The target is acylphosphatase from Enterococcus.

Target sequence: MSQAVVKYRMNVAGVVQGVGFRYMTKILADELGINGTVKNEMDGSVTIEAVGNYQDMSLFIERVKASPAPYGRVDKFQIEKDTTIPDYTKFKVTY

Starting antibody Fv, with heavy (HC) and light (LC) chains each numbered sequentially: VH: QVQLVQSGAEVKKPGSSVKVSCKASGYTDDVYTYNWVRQAPGQGLEWMGRILDVLEGADYNGKFKGRVTITADKSTSTAYMELSSLRSEDTAVYYCARSDDRYAGLAYWGQGTLVTVSS VL: DIVMTQTPLSLPVTPGEPASISCRSSKSFRNIIGFRYIYWYLQKPGQSPQLLIYQISKRASGVPDRFSGSGSGTDFTLKISRVEAEDVGVYYCAQGYGYPVTFGGGTKVEIK

In silico complex, binder last:
Amino acid sequence: MSQAVVKYRMNVAGVVQGVGFRYMTKILADELGINGTVKNEMDGSVTIEAVGNYQDMSLFIERVKASPAPYGRVDKFQIEKDTTIPDYTKFKVTY
Amino acid sequence: QVQLVQSGAEVKKPGSSVKVSCKASGYTDDVYTYNWVRQAPGQGLEWMGRILDVLEGADYNGKFKGRVTITADKSTSTAYMELSSLRSEDTAVYYCARSDDRYAGLAYWGQGTLVTVSS
Amino acid sequence: DIVMTQTPLSLPVTPGEPASISCRSSKSFRNIIGFRYIYWYLQKPGQSPQLLIYQISKRASGVPDRFSGSGSGTDFTLKISRVEAEDVGVYYCAQGYGYPVTFGGGTKVEIK
């Protein structure tokens, strides 16, 4: 039985821009098999759209919250399930 | 201060179930992650599974397939681990543990709950 | 499952002397990603485990600087520069990179 696909939108704030956060998020997503996007926001936060199976998503969420970037720091973390997220087939940094 | 307080020791007969609770306090995060790790007498540590309290489900060690159910109640900051079809080899101390956002490891551990399964 | 193999299983030490514990993983970890999920835990007698080292070499809060971790790839080491009586207990390495999370078999450090 294939695992169910889940879709989540995350917004993270803290020391998350200018520290390689988006790059390391893409590395993490590719390693876990998570598809989606990561984007800097004008307010200094980062928004992530993520698509994958439950087990990989669970790891992805935990590791994003702990900051994938060595010099980044997540101070605020918001997450919601969002079934309107496209069925991405890759993980991309967007602008 | 971050604390994980577990329910008390239990003595169970083979074939029954046990449900251990773990209440978190001192946290300010919107997302709590709970891990369950057990330790049989004189043995090492064995990870059983985990749950993020914002997700509807848990990740399990396949060794326990079908016998472990992990749940969380976000409103009370409490996680539960239920182990069914108990056997004598399930006699162990059961720990809950939480990752720290800064360390990404199991930085906080409950006091442990001894579950004894005897005929 | 990723197997973590610790040596030695038992390590009797004289107080004031150094100690060294080895951990070998069945999977090679990449420096950028994998190193973040290598840990050491200490379980003192009668206590819950406590996080000692994370990311191979970083000490958790409150851990004395006599503890140090190192390693890369498949080989990781925990060192205690001068063992104290309070350092007795069982040391476990662990990986949290993949499911299931796995621990080494443990190394019992005791005063001889």

Every structure and binding outcome here is computed, not measured.

Q: The first trial combines HC p.Asp29Glu, p.Thr33Ile and p.Leu55Met. Asp29 forms a salt bridge with target Lys65, Thr33 grazes target Glu62, and Leu55 rests against target Tyr8, Ser58 and Ile61. How does the variant's affinity compare with the starting design's?

A: It is predicted to outperform it by far, and becomes the working design. Glu29 keeps the salt bridge, Ile33 settles against Glu62, and Met55 extends its reach to target Tyr54 and Met57. Fuller packing probably helps, though no mutation can be credited alone.

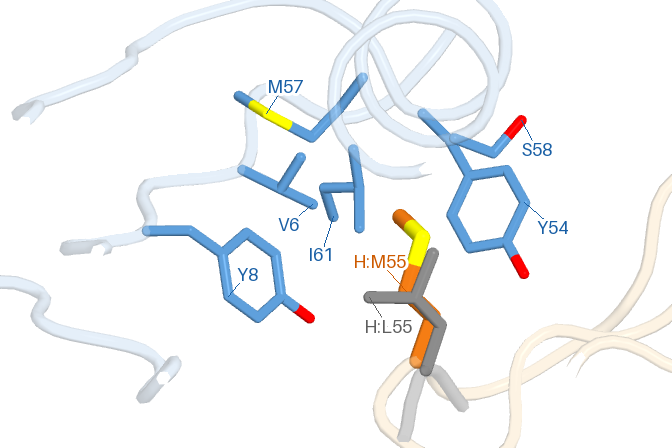
HC p.Leu55Met near target Tyr8, Tyr54, Met57 and Ile61, with the old side chain gray, the new one orange and target residues blue. Throughout, dashed lines are the polar contacts of just the one model drawn; the text follows the consensus of the predictions, so the two can differ.

Q: Now take HC p.Met55Leu and p.Gly57Glu with LC p.Gly96Arg and p.Tyr97Ser. Met55 fills the patch around target Tyr8, and Gly57 hydrogen-bonds through its backbone to target Tyr54. Both LC backbones bond to target Arg63, and Tyr97 also bonds to target Glu31. Does this set gain affinity?

A: No, predicted affinity falls sharply, and the model cannot place the antibody reliably. Leu55 was accommodated at the start, so suspicion falls elsewhere: large side chains may crowd the glycine sites, and Arg96 would bring positive charge toward Arg63.

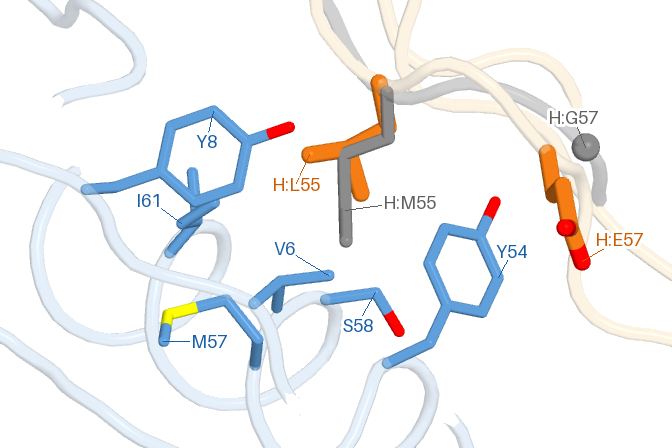
HC p.Met55Leu and p.Gly57Glu beside target Tyr8, Tyr54 and Ile61.

Q: HC Ile33 leans on target Glu62, LC Ile32 on target Met24 and Ile27, and LC Tyr37 on target Arg63. Gain, loss or no change from HC p.Ile33Gly with LC p.Ile32Thr and p.Tyr37Ile?

A: A large predicted loss, with no dependable binding geometry. All three side chains shrink, which plausibly removes too much packing surface at once.

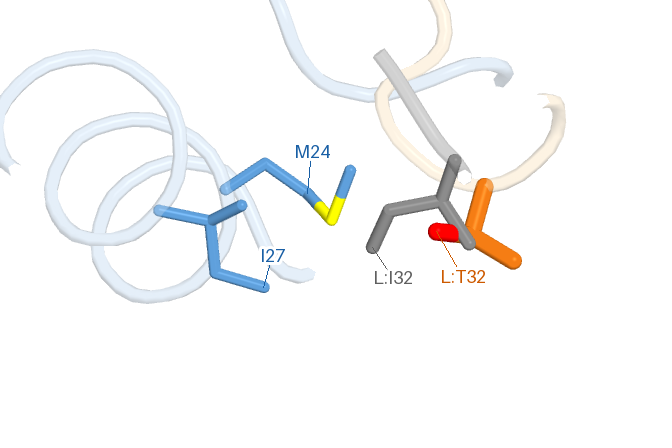
LC p.Ile32Thr next to target Met24 and Ile27.

Q: This trial makes HC p.Glu56Arg and p.Asp59Tyr with LC p.Ile33Ala and p.Tyr97Ile. Glu56 and Asp59 contact target Tyr54, and Asp59 also hydrogen-bonds to target Ser58. Ile33 covers target Ile27 and Leu28, while Tyr97 bonds to target Glu31 and Arg63. How does it compare with the working design?

A: It is predicted to fall far short, and its placement is uncertain. Losing two acids and trimming a hydrophobic contact could each contribute.

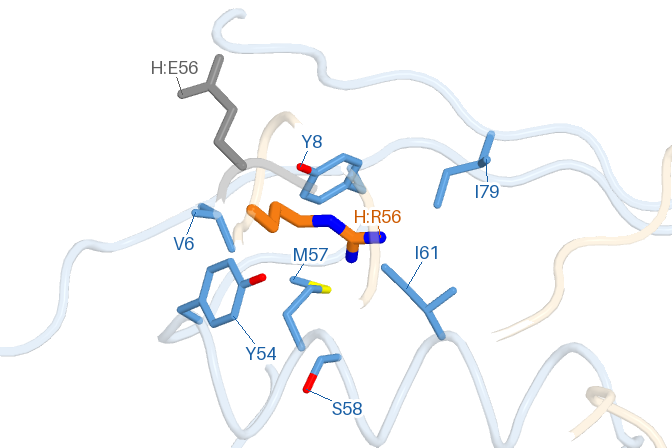
HC p.Glu56Arg, laid onto the earlier design's pose, near target Tyr8, Tyr54 and Ile79.

Q: HC Asp59 touches target Tyr54 and bonds to target Ser58. HC Arg102 sits near the like-charged target Arg73, and HC Ala104 brushes target Glu62 and Ala66. Do HC p.Asp59Glu, p.Arg102Asp and p.Ala104Phe raise affinity?

A: No, modelled affinity drops steeply, and no convincing complex emerges. Removing a repulsion sounds helpful, but any benefit is hidden. Perhaps the phenyl ring does not fit, or the longer acid is poorly placed.

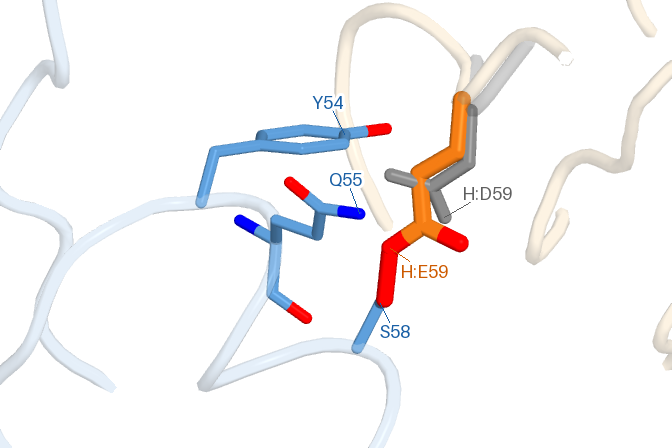
HC p.Asp59Glu beside target Tyr54, Gln55 and Ser58.

Q: On the HC, Glu29 pairs with target Lys65, Asp30 lies against target Phe77, and Ser99 bonds to target Glu62. LC Tyr99 contacts target Gln55, Ser58 and Leu59. Gain, loss or no change from HC p.Glu29Tyr, p.Asp30Glu and p.Ser99Gly with LC p.Tyr99Asn?

A: A heavy loss is predicted. None of the new HC residues holds a lasting contact, and LC Asn99 only skims Gln55. Giving up a salt bridge, hydrogen bonds and aromatic packing together is the likely cost.

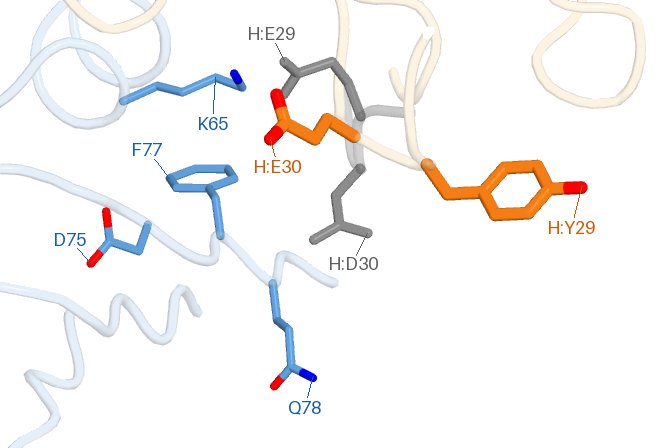
HC p.Glu29Tyr and p.Asp30Glu near target Lys65, Asp75 and Phe77.

Q: Next come HC p.Ala104Lys and LC p.Ile32Ser and p.Ile33Leu. Ala104 lightly touches target Glu62 and Ala66, while the isoleucines cover target Met24, Ile27 and Leu28. How does this variant measure up to the working design?

A: It is predicted to outperform it, and all three mutations carry forward. Leu33 meets Met24, but Lys104 and Ser32 have no stable partner. Meanwhile, HC Tyr103 gains packing against Ala66 and hydrogen bonds to the backbone of target Arg63 and Ser67. The benefit may therefore be indirect, through a resettled HC loop.

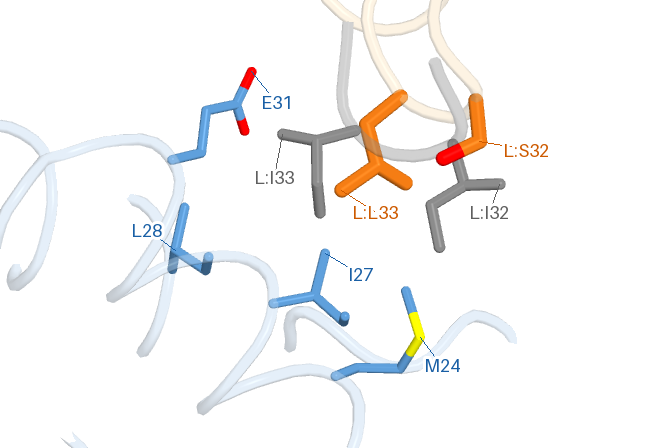
LC p.Ile33Leu and p.Ile32Ser facing target Met24, Ile27, Leu28 and Glu31.

Q: HC Val31 sits against target Lys65 and Phe77, HC Asp59 bonds to target Ser58, and HC Tyr103 makes those new backbone bonds. Are HC p.Val31Phe, p.Asp59Arg and p.Tyr103Phe a gain-of-affinity combination?

A: No, they greatly reduce predicted affinity. Phe31 keeps the same partners, Arg59 bonds to the backbone of target Gln55 instead, and Phe103, lacking a hydroxyl, retains only packing against target Ala66. HC Ser99 also loses its bond to target Glu62. A disrupted polar network is a plausible cause.

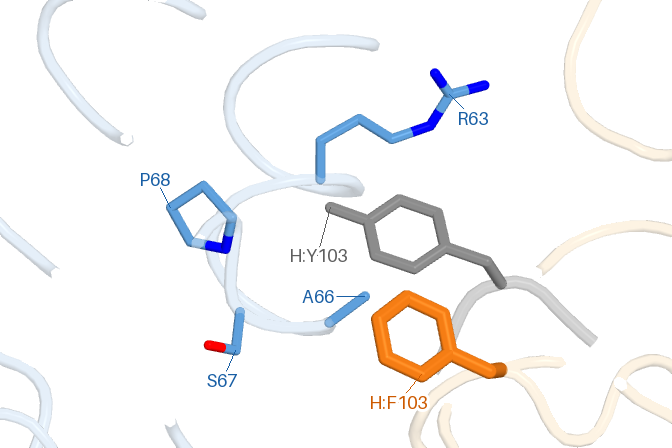
HC p.Tyr103Phe by target Arg63, Ala66, Ser67 and Pro68.

Q: HC Met55 occupies the patch around target Tyr8, and HC Ser99 bonds to target Glu62. HC Leu106 and LC Phe29 have no regular target contact. Gain, loss or no change from HC p.Met55Leu, p.Ser99Tyr and p.Leu106Val with LC p.Phe29Val?

A: A predicted gain, making this the working design. Leu55 keeps the patch apart from target Met57, Tyr99 lies against Glu62, and neither valine engages the target. HC Lys104 now bonds to the backbone of target Ala66 and Ser67 as HC Tyr103 lets go. Lysine suits exposed backbone carbonyls, so this exchange and the added aromatic surface may both help.

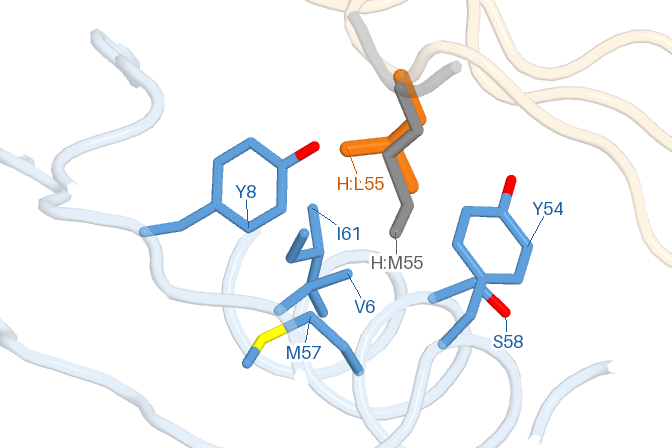
HC p.Met55Leu among target Tyr8, Tyr54, Met57, Ser58 and Ile61.

Q: This trial pairs HC p.Arg50Trp with LC p.Leu33Tyr and p.Tyr37Leu. Arg50 bonds to target Ser58 and forms a salt bridge with target Glu62. Leu33 nestles against target Met24, Ile27 and Pro68, and Tyr37 against target Arg63. How does it fare against the working design?

A: It falls far short in the prediction, without a trustworthy docking position. Tryptophan cannot replace the salt bridge, an obvious suspect, though the LC mutations may also spoil the fit.

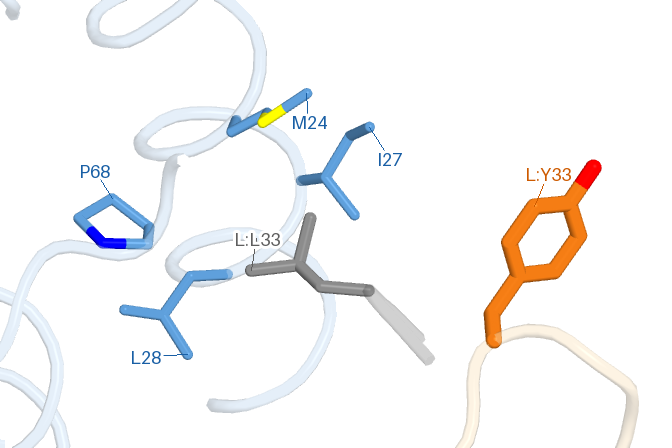
LC p.Leu33Tyr, overlaid on the earlier design's pose, with target Met24, Ile27, Leu28 and Pro68.

Q: HC Asp30 bonds to the backbone of target Phe77, HC Leu52 rests on target Ser58 and Ile61, and LC Tyr97 bonds to target Glu31 and Arg63. Does affinity improve with HC p.Asp30Ser and p.Leu52Tyr plus LC p.Tyr97Arg?

A: No, computed affinity is much lower, and the binding mode is unresolved. Tyr52 may be too bulky against the target helix, and Arg97 could repel Arg63.

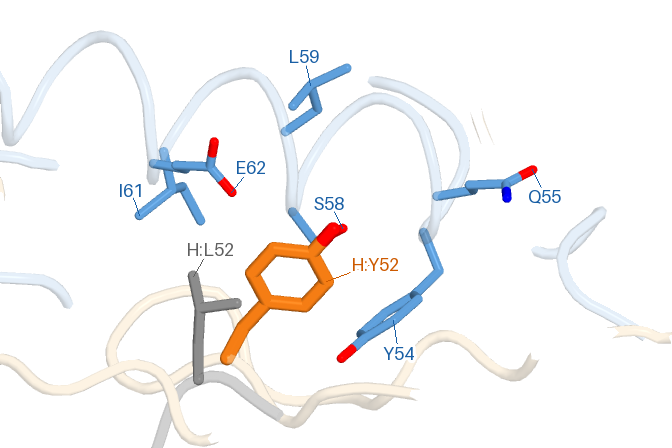
HC p.Leu52Tyr, superimposed on the earlier design's pose, near target Ser58, Ile61 and Glu62.

Q: HC Leu55 sits in the patch around target Tyr8, and HC Tyr99 covers target Glu62. LC Ser32, by now, and LC Tyr97 both bond to target Glu31. Gain, loss or no change from HC p.Leu55Met and p.Tyr99Thr with LC p.Ser32Ala and p.Tyr97Leu?

A: Essentially no predicted change, so the working design stays. Met55 regains target Met57, while Thr99 hardly reaches Glu62. Ala32 and Leu97 lose their side-chain bonds but keep backbone bonds to Glu31 and target Arg63, respectively. The hydroxyls seem dispensable here, unless gains elsewhere mask their loss.

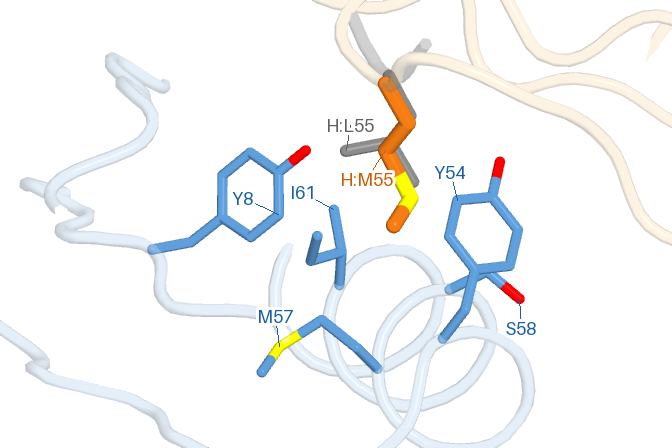
HC p.Leu55Met with target Tyr8, Tyr54, Met57, Ser58 and Ile61.

Q: Now consider HC p.Asp59Glu with LC p.Asn31Tyr and p.Tyr97Trp. Asp59 bonds to target Ser58. Asn31 grazes target Glu31 and Arg63, and Tyr97 bonds to both. How does this compare with the working design?

A: It is predicted to fall short. Glu59 keeps its bond and adds contact with target Tyr54, Tyr31 only brushes Glu31, and Trp97 keeps just the backbone bond to Arg63. Leu97 also lost the Glu31 bond with no net penalty, so the contacts do not readily explain this decline.

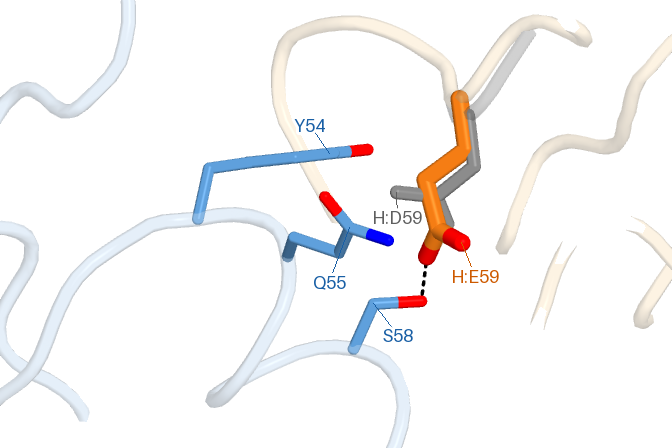
HC p.Asp59Glu alongside target Tyr54, Gln55 and Ser58.

Q: HC Ala58 and LC Gly96 make backbone hydrogen bonds to target Tyr54 and Arg63, respectively, and LC Asn31 skims target Glu31 and Arg63. Do HC p.Ala58Pro and LC p.Asn31Thr and p.Gly96Leu add affinity?

A: No, predicted affinity is far lower. Pro58 loses the Tyr54 bond, consistent with proline's lack of a backbone NH. Thr31 stays marginal. Leu96 keeps its bond, but neighboring LC Tyr97 lets go of Glu31, which may signal crowding.

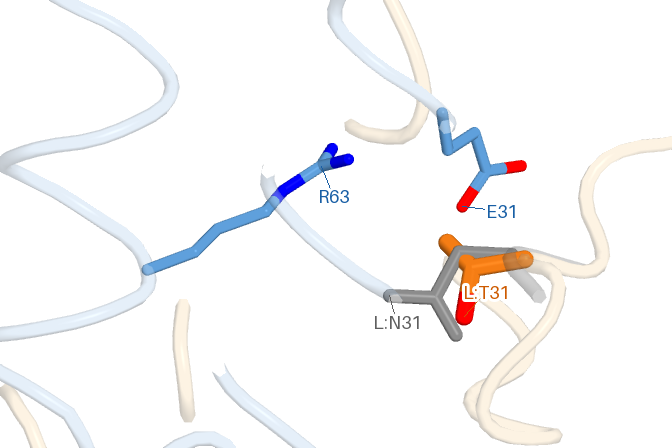
LC p.Asn31Thr near target Glu31 and Arg63.

Q: On the LC, Ser32 bonds to target Glu31, Phe35 lies on target Pro68, and Tyr37 on target Arg63. Gain, loss or no change from LC p.Ser32Lys, p.Phe35Arg and p.Tyr37Trp?

A: A large modelled loss. Despite its opposite charge, Lys32 abandons Glu31 for target Ile27. Arg35 finds no lasting partner, while Trp37 stays on Arg63. The lost Glu31 bonds and the lost ring against proline are likely contributors.

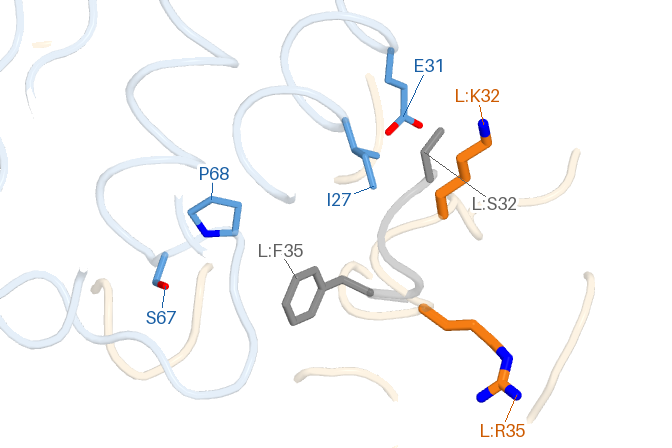
LC p.Ser32Lys and p.Phe35Arg near target Ile27, Glu31, Ser67 and Pro68.

Q: This trial makes HC p.Glu29Arg, p.Asp59Ser and p.Tyr99Ile. Glu29 pairs with target Lys65, Asp59 bonds to target Ser58, and Tyr99 rests on target Glu62. How does it stand against the working design?

A: It is predicted to fall far short, with no reliable arrangement of the complex. Arg29 would turn attraction to Lys65 into repulsion, a likely cause, though the other mutations may contribute.

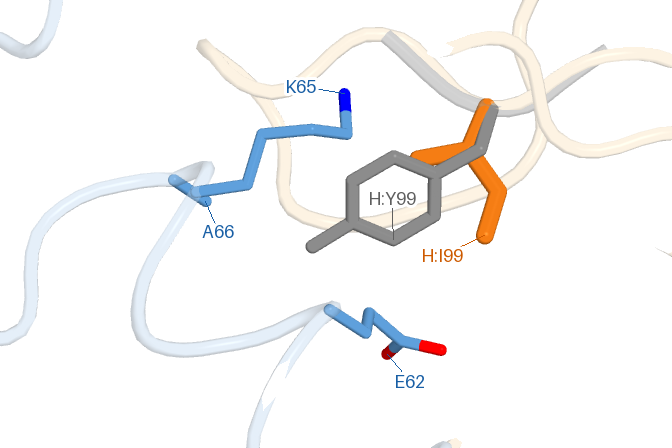
HC p.Tyr99Ile, placed on the earlier design's pose, near target Glu62, Lys65 and Ala66.

The best design overall comes from the ninth trial. It has a confidently modelled interface and is predicted to bind far better than the start. It carries HC p.Asp29Glu, p.Thr33Ile, p.Ser99Tyr, p.Ala104Lys and p.Leu106Val, plus LC p.Phe29Val, p.Ile32Ser and p.Ile33Leu.

Final sequence: VH: QVQLVQSGAEVKKPGSSVKVSCKASGYTEDVYIYNWVRQAPGQGLEWMGRILDVLEGADYNGKFKGRVTITADKSTSTAYMELSSLRSEDTAVYYCARYDDRYKGVAYWGQGTLVTVSS VL: DIVMTQTPLSLPVTPGEPASISCRSSKSVRNSLGFRYIYWYLQKPGQSPQLLIYQISKRASGVPDRFSGSGSGTDFTLKISRVEAEDVGVYYCAQGYGYPVTFGGGTKVEIK

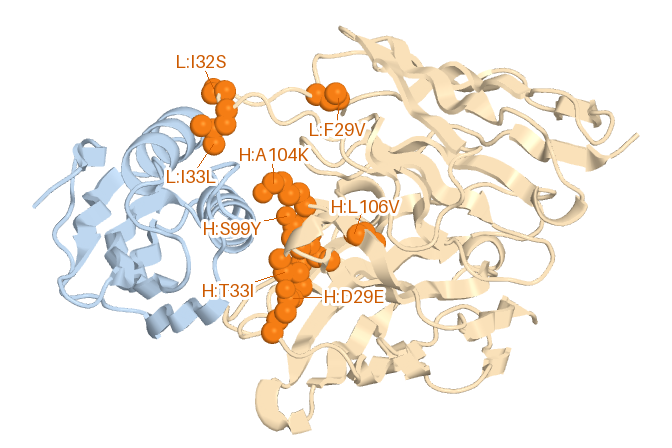
The final complex, with the target pale blue, the binder pale orange and side chains that differ from the start as orange spheres.

So what does this target want? Along its helix from Tyr54 to Ala66, the predictions favor complementary charges: acids at HC 29 and 101 for target Lys65, and arginine at HC 50 for target Glu62. Aspartate at HC 59 bonds to target Ser58, and lysine at HC 104 reaches the backbone of target Ala66 and Ser67.

They also favor moderately sized hydrophobic side chains: leucine at HC 52 and leucine or methionine at HC 55 around target Ile61 and Tyr8, isoleucine at HC 33 by target Glu62, and leucine at LC 33 by target Met24 and Ile27. Rings at LC 35 and 37 cover target Pro68 and Arg63, and a small residue at LC 32 fits beside target Glu31. HC 99 and LC 97 allow some variation.

Avoid positive charge facing target Lys65 or Arg63, bulky replacements for the glycines at HC 57 and LC 96, proline at HC 58, and stripping several packing contacts at once. Because every trial mixes mutations, these preferences remain inferences from predicted combinations.